# Designing a nanobody against a Fontibacillus phosphopantetheine attachment site

The target is a phosphopantetheine attachment site from Fontibacillus, possibly one domain of a larger protein.

Target sequence: MNNTVYATIEATEIELLKIWRQLLNREVIDTTSNFFTLGCHSLLLVQAIEMIENKFNIRLSFETLLENLTIKDLVTVLHRESNGKVLIHETSNDNKKILNLLSDLDSLED

Starting nanobody (VHH) sequence: QVQLQESGGGLVQAGGSLRLSCAASGNTSDLYDMGWYRQAPGKEREFVAAILLDRFTKYADSVKGRFTISRDNAKNTVYLQMNSLKPEDTAVYYCASLGQGYWGQGTQVTVSS

Here is the predicted structure of the unmutated complex.
């Protein structure tokens, strides 16, 4: 069993932001912007559904995603689908954060 | 290789209607998602409408209820029916294939009061 953490609304939004940053290869994303303004298309949105399922163990339909076209709307949907008990599936991505911190420590030898 | 060519722009009075066409030519079999974007002078290009997988239509809030996107696959053509036009709709309108990154050269729409 992987590490799981019950999420606040804010934590859910942060994880959705991470998903969209990966999908769009872009750091700054307005959580109130329509996905088509952000440059999404159907294949990218299908990838989003899979990433959301992997992160939250909630499988959204394509139709549900098309009815909720901002990150903020999806936060609301995820909390509704889970009766307010959103789980965040922690994976080896946290290991990359630790490795980055160790790399930063190595670079302090100026 | 795909070319997209818009047509149907022009000058129209506020409250009027225009129909834009986007003819696709070349290797068009993978154009699953098509859309319209617009750019007014001094503004960033903004989303107007999309038709996804030949069936799902989505619109920017500013045009909902006034604009309709449709597609005729036999003609490889996407349409934007624009009704109840406002001066704020003045822009160059671009057709795009979402995902593949093909863009037309744009057609000017000017709405006068």
């Amino acid at each position: 069993m992987n590490n799981t953490v019950y999420a606040t609304i804010e934590a859910t939004e942060i994880e959705l932001l991470k998903i969209w940053r990966q999908l769009l290869n872009r750091e700054v994303i307005d959580t109130t912007s329509n996905f088509f303004t952000l440059g999404c298309h159907s294949l990218l949105l299908v990838q989003a559904i899979e990433m959301i399922e992997n992160k939250f163990n909630i499988r959204l339909s394509f139709e549900t995603l098309l009815e909720n076209l901002t990150i903020k709307d999806l936060v609301t949907v995820l909390h509704r689908e889970s009766n307010g008990k959103v789980l965040i599936h922690e994976t080896s991505n946290d290991n990359k954060k630790i490795l980055n911190l160790l790399s930063d420590l190595d670079s302090l030898e100026d | 290789q795909v070319q997209l060519q818009e047509s149907g722009g022009g000058l129209v009075q506020a409250g009027g209607s225009l129909r834009l066409s986007c003819a696709a030519s070349g290797n068009t079999s993978d154009l699953y998602d098509m859309g319209w974007y617009r750019q007014a002078p001094g503004k960033e290009r903004e989303f107007v409408a999309a038709i996804l997988l030949d069936r799902f239509t989505k619109y920017a809030d500013s045009v909902k209820g006034r604009f309709t996107i449709s597609r005729d696959n036999a003609k490889n053509t996407v349409y934007l029916q624009m009704n109840s036009l406002k001066p704020e709709d003045t822009a160059v309108y671009y057709c795009a294939s979402l995902g593949q990154g093909y863009w037309g050269q744009g057609t000017q729409v000017t709405v006068s009061s």

The site includes the target's helical residues F36, S42, L43, F62 and L66 and loop residues C40, H41 and L69. Numbering is sequential along each chain, rather than by an antibody scheme. All structures, and all verdicts on binding, are computed rather than measured. Each trial edits the best nanobody so far, called the parent sequence, and is compared with it.

## Trial 1

What does G99→S do in CDR3?

Prediction: The variant scores below the parent sequence, so the edit is dropped. Glycine only grazes the target's H41, whereas serine packs against it. That added contact does not explain the decline.

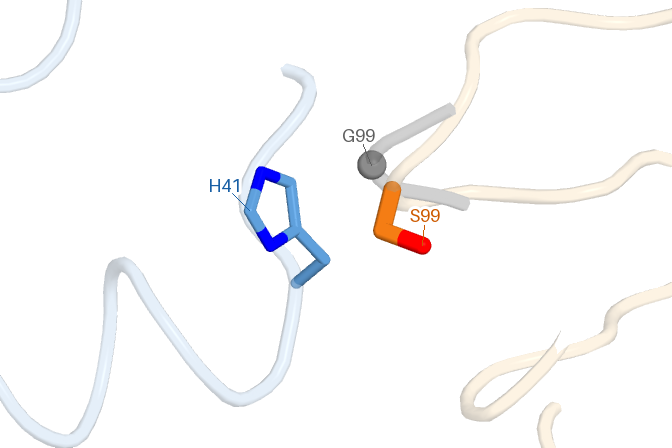
G99→S beside target H41, with the old side chain gray, the new one orange and target residues blue. The close-ups each come from a single predicted structure, whose polar contacts are dashed; the description keeps to bonds found in a majority of the models.

## Trial 2

How does L52→Q in CDR2 fare?

Prediction: It is predicted to bind far worse and is discarded. Leucine rests against the target's F36 and L66, while the glutamine variant has no reliable pose. A polar amide probably suits this hydrophobic patch poorly.

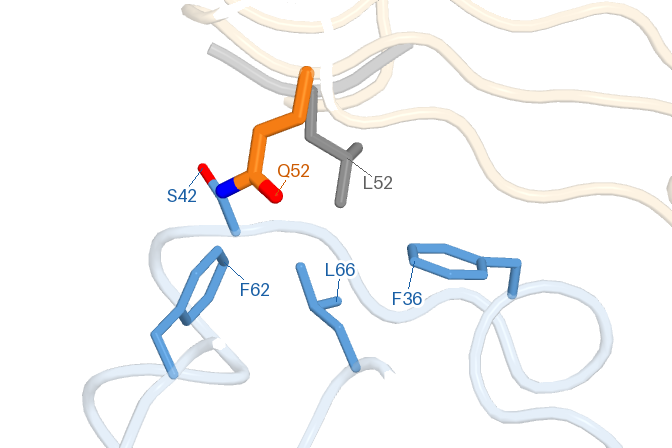
L52→Q on the parent's pose, with target F36, S42, F62 and L66.

## Trial 3

What follows from L53→F in CDR2 together with G99→N in CDR3?

Prediction: The modelled interaction gets weaker, and neither edit is kept. The nanobody shifts, and residue 53 trades the target's F62 for L43 while still touching S42. Asparagine 99 packs against the target's H41. Either edit could be responsible.

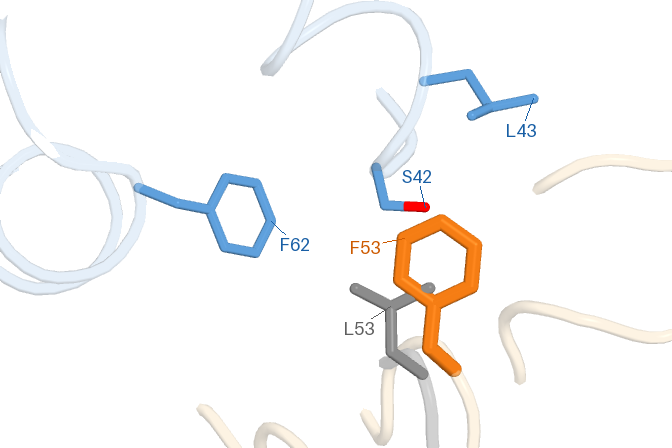
L53→F with target S42, L43 and F62.

## Trial 4

What is the effect of D33→H in CDR1 with L98→E in CDR3?

Prediction: The pair scores far below the parent sequence and is rejected. D33 hydrogen-bonds to the target's S42, including its backbone, and L98 brushes the target's F36, C40 and H41. The variant cannot be placed with confidence. Losing the carboxylate or putting a charge beside F36 could each be costly.

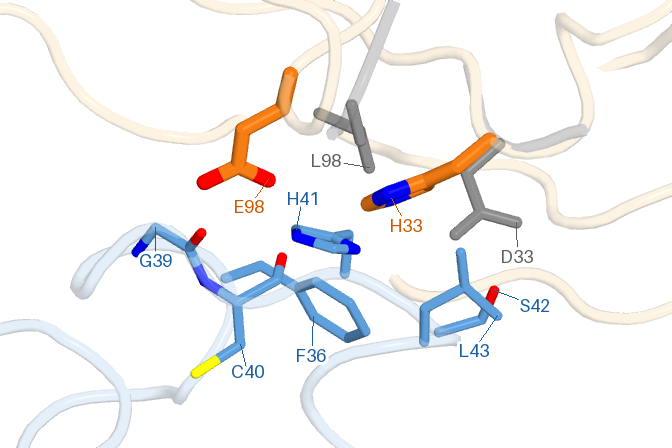
D33→H and L98→E on the parent's pose, with target F36 and G39 to L43.

## Trial 5

How does the nanobody respond to L98→F?

Prediction: This edit is predicted to diminish binding sharply and is dropped. Leucine's light contacts with the target's F36, C40 and H41 give way to an uncertain pose. Both residues are hydrophobic, so the rigid ring may simply not fit.

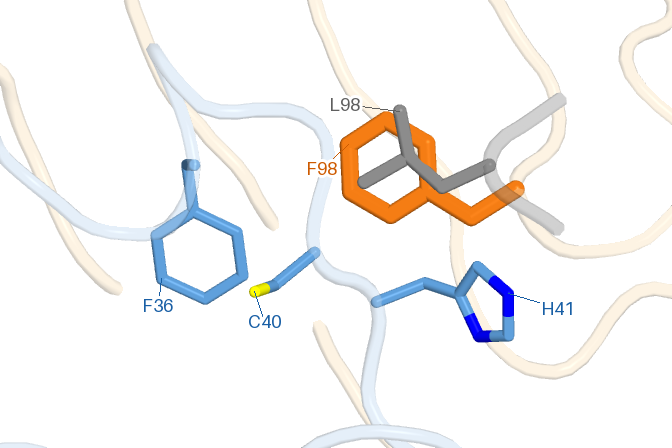
L98→F with target F36, C40 and H41.

## Trial 6

What happens when CDR2 takes both L52→T and K58→F?

Prediction: The modelled interaction gets much weaker, so the parent sequence stays. L52 and K58 both lie against the target's F36 and L66, and K58 also touches L69 and hydrogen-bonds to the L66 backbone. No dependable pose emerges for the variant. Threonine has less hydrophobic reach, and a phenyl ring cannot replace lysine's hydrogen bond, but their effects are not separated.

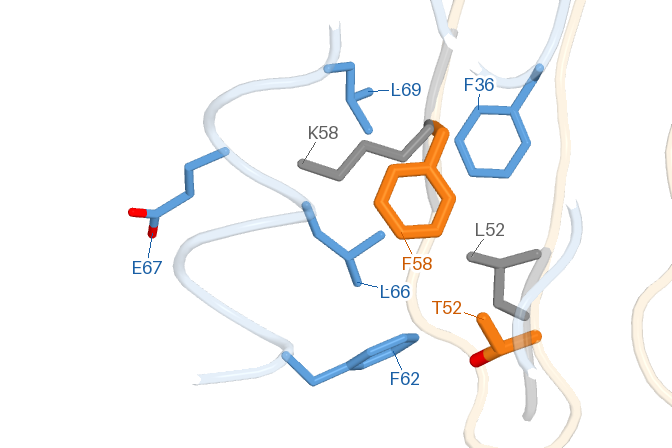
L52→T and K58→F on the parent's pose, with target F36, F62, L66, E67 and L69.

## Trial 7

Where does D30→G in CDR1, combined with L98→K, leave the design?

Prediction: It scores far below the parent sequence and is set aside. D30 has no lasting target contact, L98 sits lightly against the target's F36, C40 and H41, and the variant's pose is uncertain. A charge near F36 is a plausible problem, though glycine could also loosen CDR1.

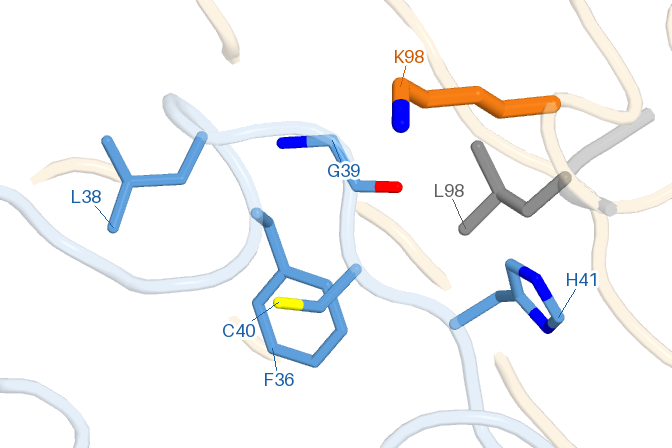
L98→K on the parent's pose, with target F36 and L38 to H41.

## Trial 8

What does D33→G do?

Prediction: The variant is predicted to bind much worse and is discarded. Glycine has no side chain to reproduce aspartate's hydrogen bonds to the target's S42, and no reliable pose is found. Those bonds probably anchor the nanobody.

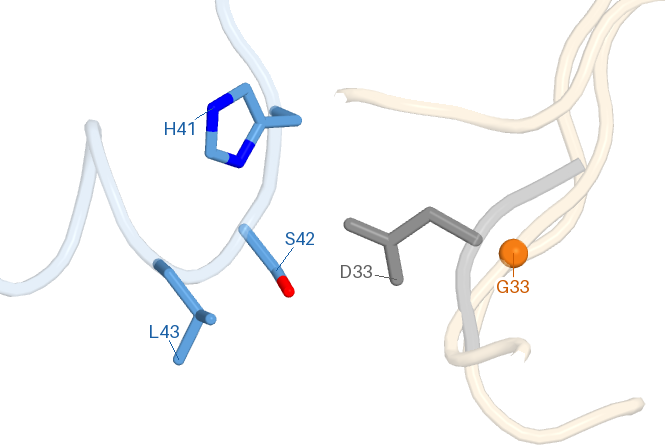
D33→G on the parent's pose, with target H41, S42 and L43.

## Trial 9

How does Y59→N in CDR2 fare?

Prediction: It scores above the parent sequence and is carried forward. Neither tyrosine nor asparagine touches the target consistently, so contacts do not explain the gain. An indirect effect on the nanobody's neighboring K58 is possible.

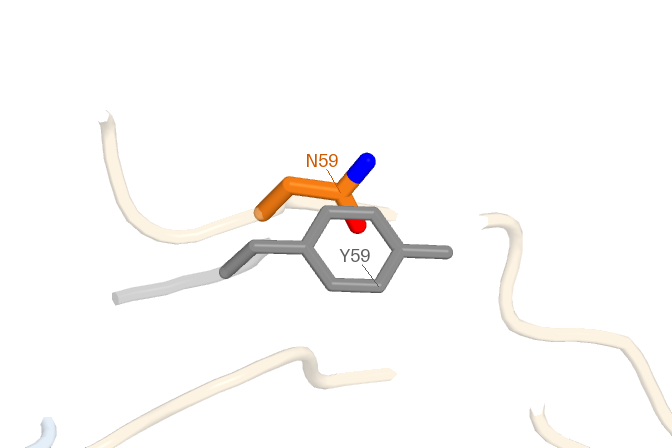
Y59→N, with no target residue near enough to draw.

## Trial 10

What is the effect of D33→S?

Prediction: The modelled interaction gets far weaker, and aspartate stays. Its hydrogen bonds to the target's S42 give way to an unresolved pose. Serine can form hydrogen bonds too, but it probably lacks the reach and the two accepting oxygens needed here.

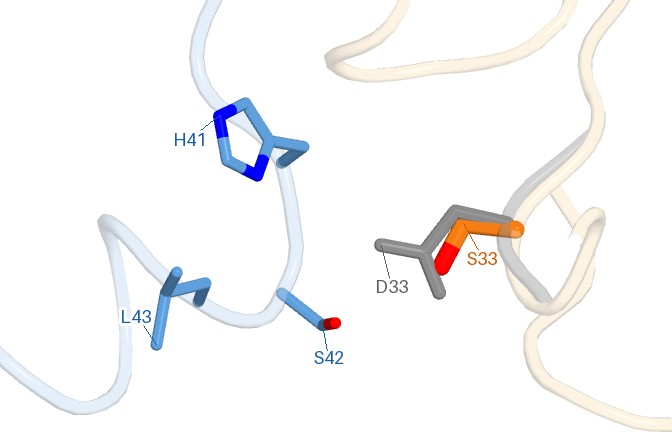
D33→S on the parent's pose, with target H41, S42 and L43.

## Trial 11

What follows from L53→V?

Prediction: The edit is predicted to diminish binding and is dropped. Leucine packs against the target's S42, which the shorter valine only skims. Side-chain length appears to matter here.

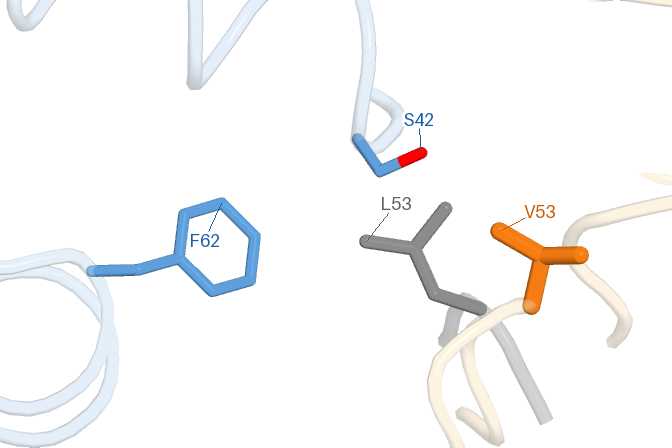
L53→V with target S42 and F62.

## Trial 12

How does G99→S fare now that the parent sequence carries N59?

Prediction: It again scores below the parent sequence and is not kept. Serine makes fuller contact with the target's H41 than glycine does. Perhaps that does not repay the cost of partly burying a polar group.

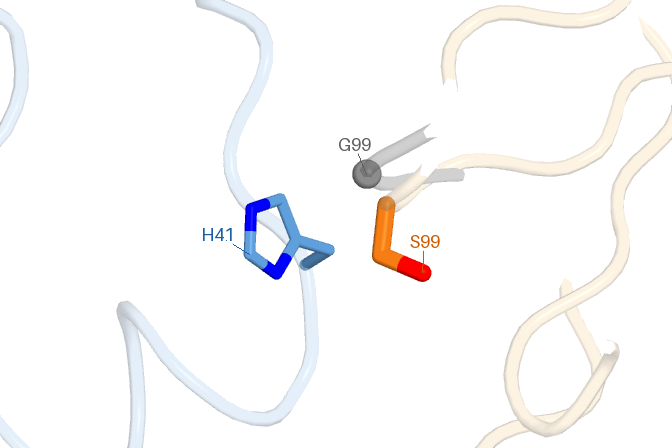
G99→S with target H41.

## Trial 13

How does the nanobody respond to L98→M?

Prediction: The variant is predicted to bind better and becomes the parent sequence. Leucine's glancing contacts with the target's F36, C40 and H41 become real packing on F36. The nanobody's framework F47 also gains a backbone hydrogen bond to the target's T37. Flexible and uncharged, methionine may fit where phenylalanine, glutamate and lysine apparently do not.

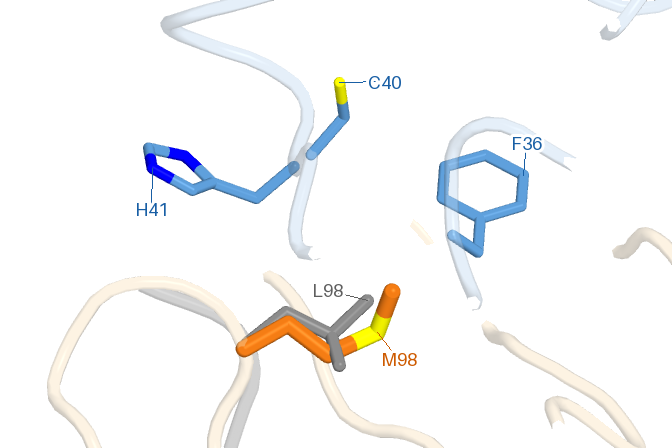
L98→M with target F36, C40 and H41.

## Trial 14

What does L52→F do?

Prediction: It scores far below the parent sequence and is rejected. Phenylalanine keeps the target's F36 and L66 and adds F62, but the nanobody shifts. Its Y32 now meets the target's H41 and L43, while its Y37 loses a hydrogen bond to the F36 backbone and its F47 loses both F36 packing and the T37 bond. The larger ring seems to pry the framework away.

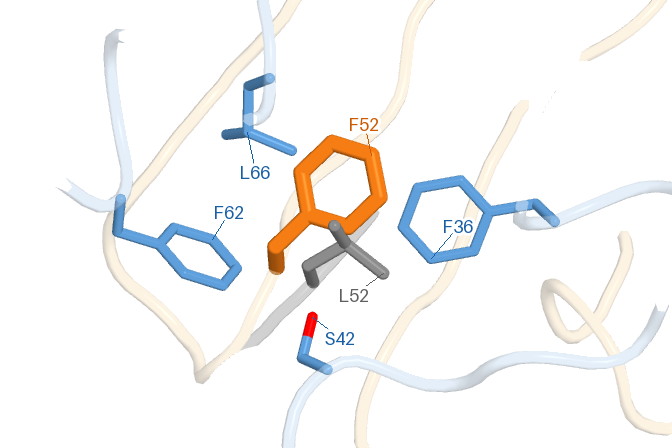
L52→F with target F36, S42, F62 and L66.

## Trial 15

What is the effect of D33→H alone?

Prediction: The modelled interaction gets much weaker, so the edit is dropped. With histidine replacing the aspartate that bonds to the target's S42, the pose is uncertain. Together with glycine and serine, this suggests that the carboxylate's geometry, and perhaps its charge, is what counts.

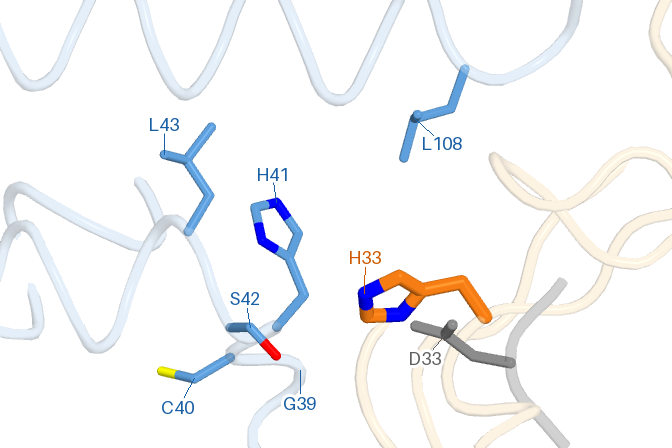
D33→H on the parent's pose, with target G39 to L43 and L108.

## Trial 16

What happens with F56→L in CDR2 plus G99→L in CDR3?

Prediction: The pair is predicted to boost binding, and both edits are kept. Residue 56 retains the target's F62 but gives up L66, and the nanobody's K58 loses contact with the target's F36. Leucine 99 packs against the target's H41 and L43, offering a hydrophobic reach that serine and asparagine lack. This may outweigh the losses, but neither edit is tested alone.

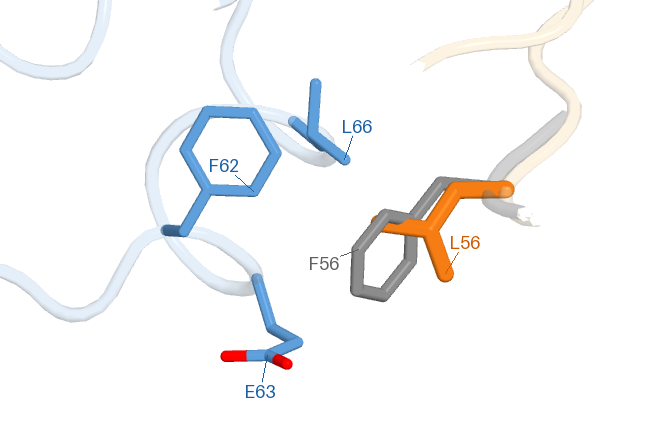
F56→L with target F62, E63 and L66.

## The final design

The best design carries F56→L, Y59→N, L98→M and G99→L. It scores far above the starting nanobody, and its interface is modelled with confidence.

Final sequence: QVQLQESGGGLVQAGGSLRLSCAASGNTSDLYDMGWYRQAPGKEREFVAAILLDRLTKNADSVKGRFTISRDNAKNTVYLQMNSLKPEDTAVYYCASMLQGYWGQGTQVTVSS

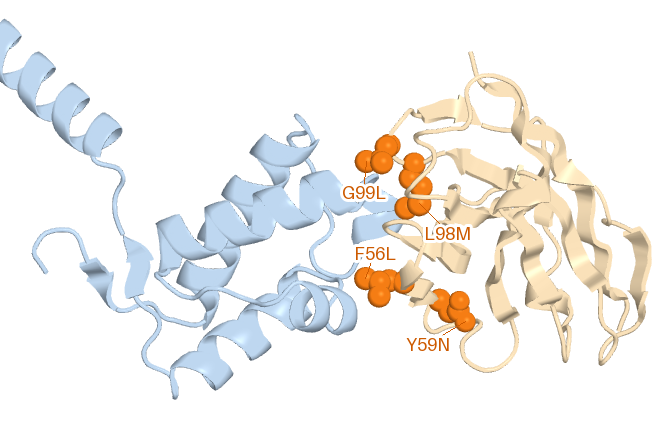
The final complex, with the target pale blue, the nanobody pale orange and side chains that differ from the start as orange spheres.

## What this target wants

The predictions favor a polar anchor beside closely fitted hydrophobic side chains. The anchor is the nanobody's D33, hydrogen-bonded to the target's S42. In CDR2, they favor leucine at 52 against the target's F36 and L66, and at 53 against S42 and F62. In CDR3, they favor methionine at 98 against the target's F36 and, as a pair, leucine at 99 against H41 and L43 with CDR2's leucine 56 against F62.

The best model also uses the nanobody's Y37 and F47 to hydrogen-bond to the target's F36 and T37. Its K58 bonds to the target's L66 backbone and forms a salt bridge with E67. Asparagine at 59 is favored without any steady contact.

The predictions argue against glycine, serine or histidine at 33, glutamine or phenylalanine at 52, valine at 53, phenylalanine at 98 and serine at 99. Charges at 98 also look unfavorable, though they appear only alongside other edits. An extra contact is no guarantee of a better prediction, especially when it displaces the framework.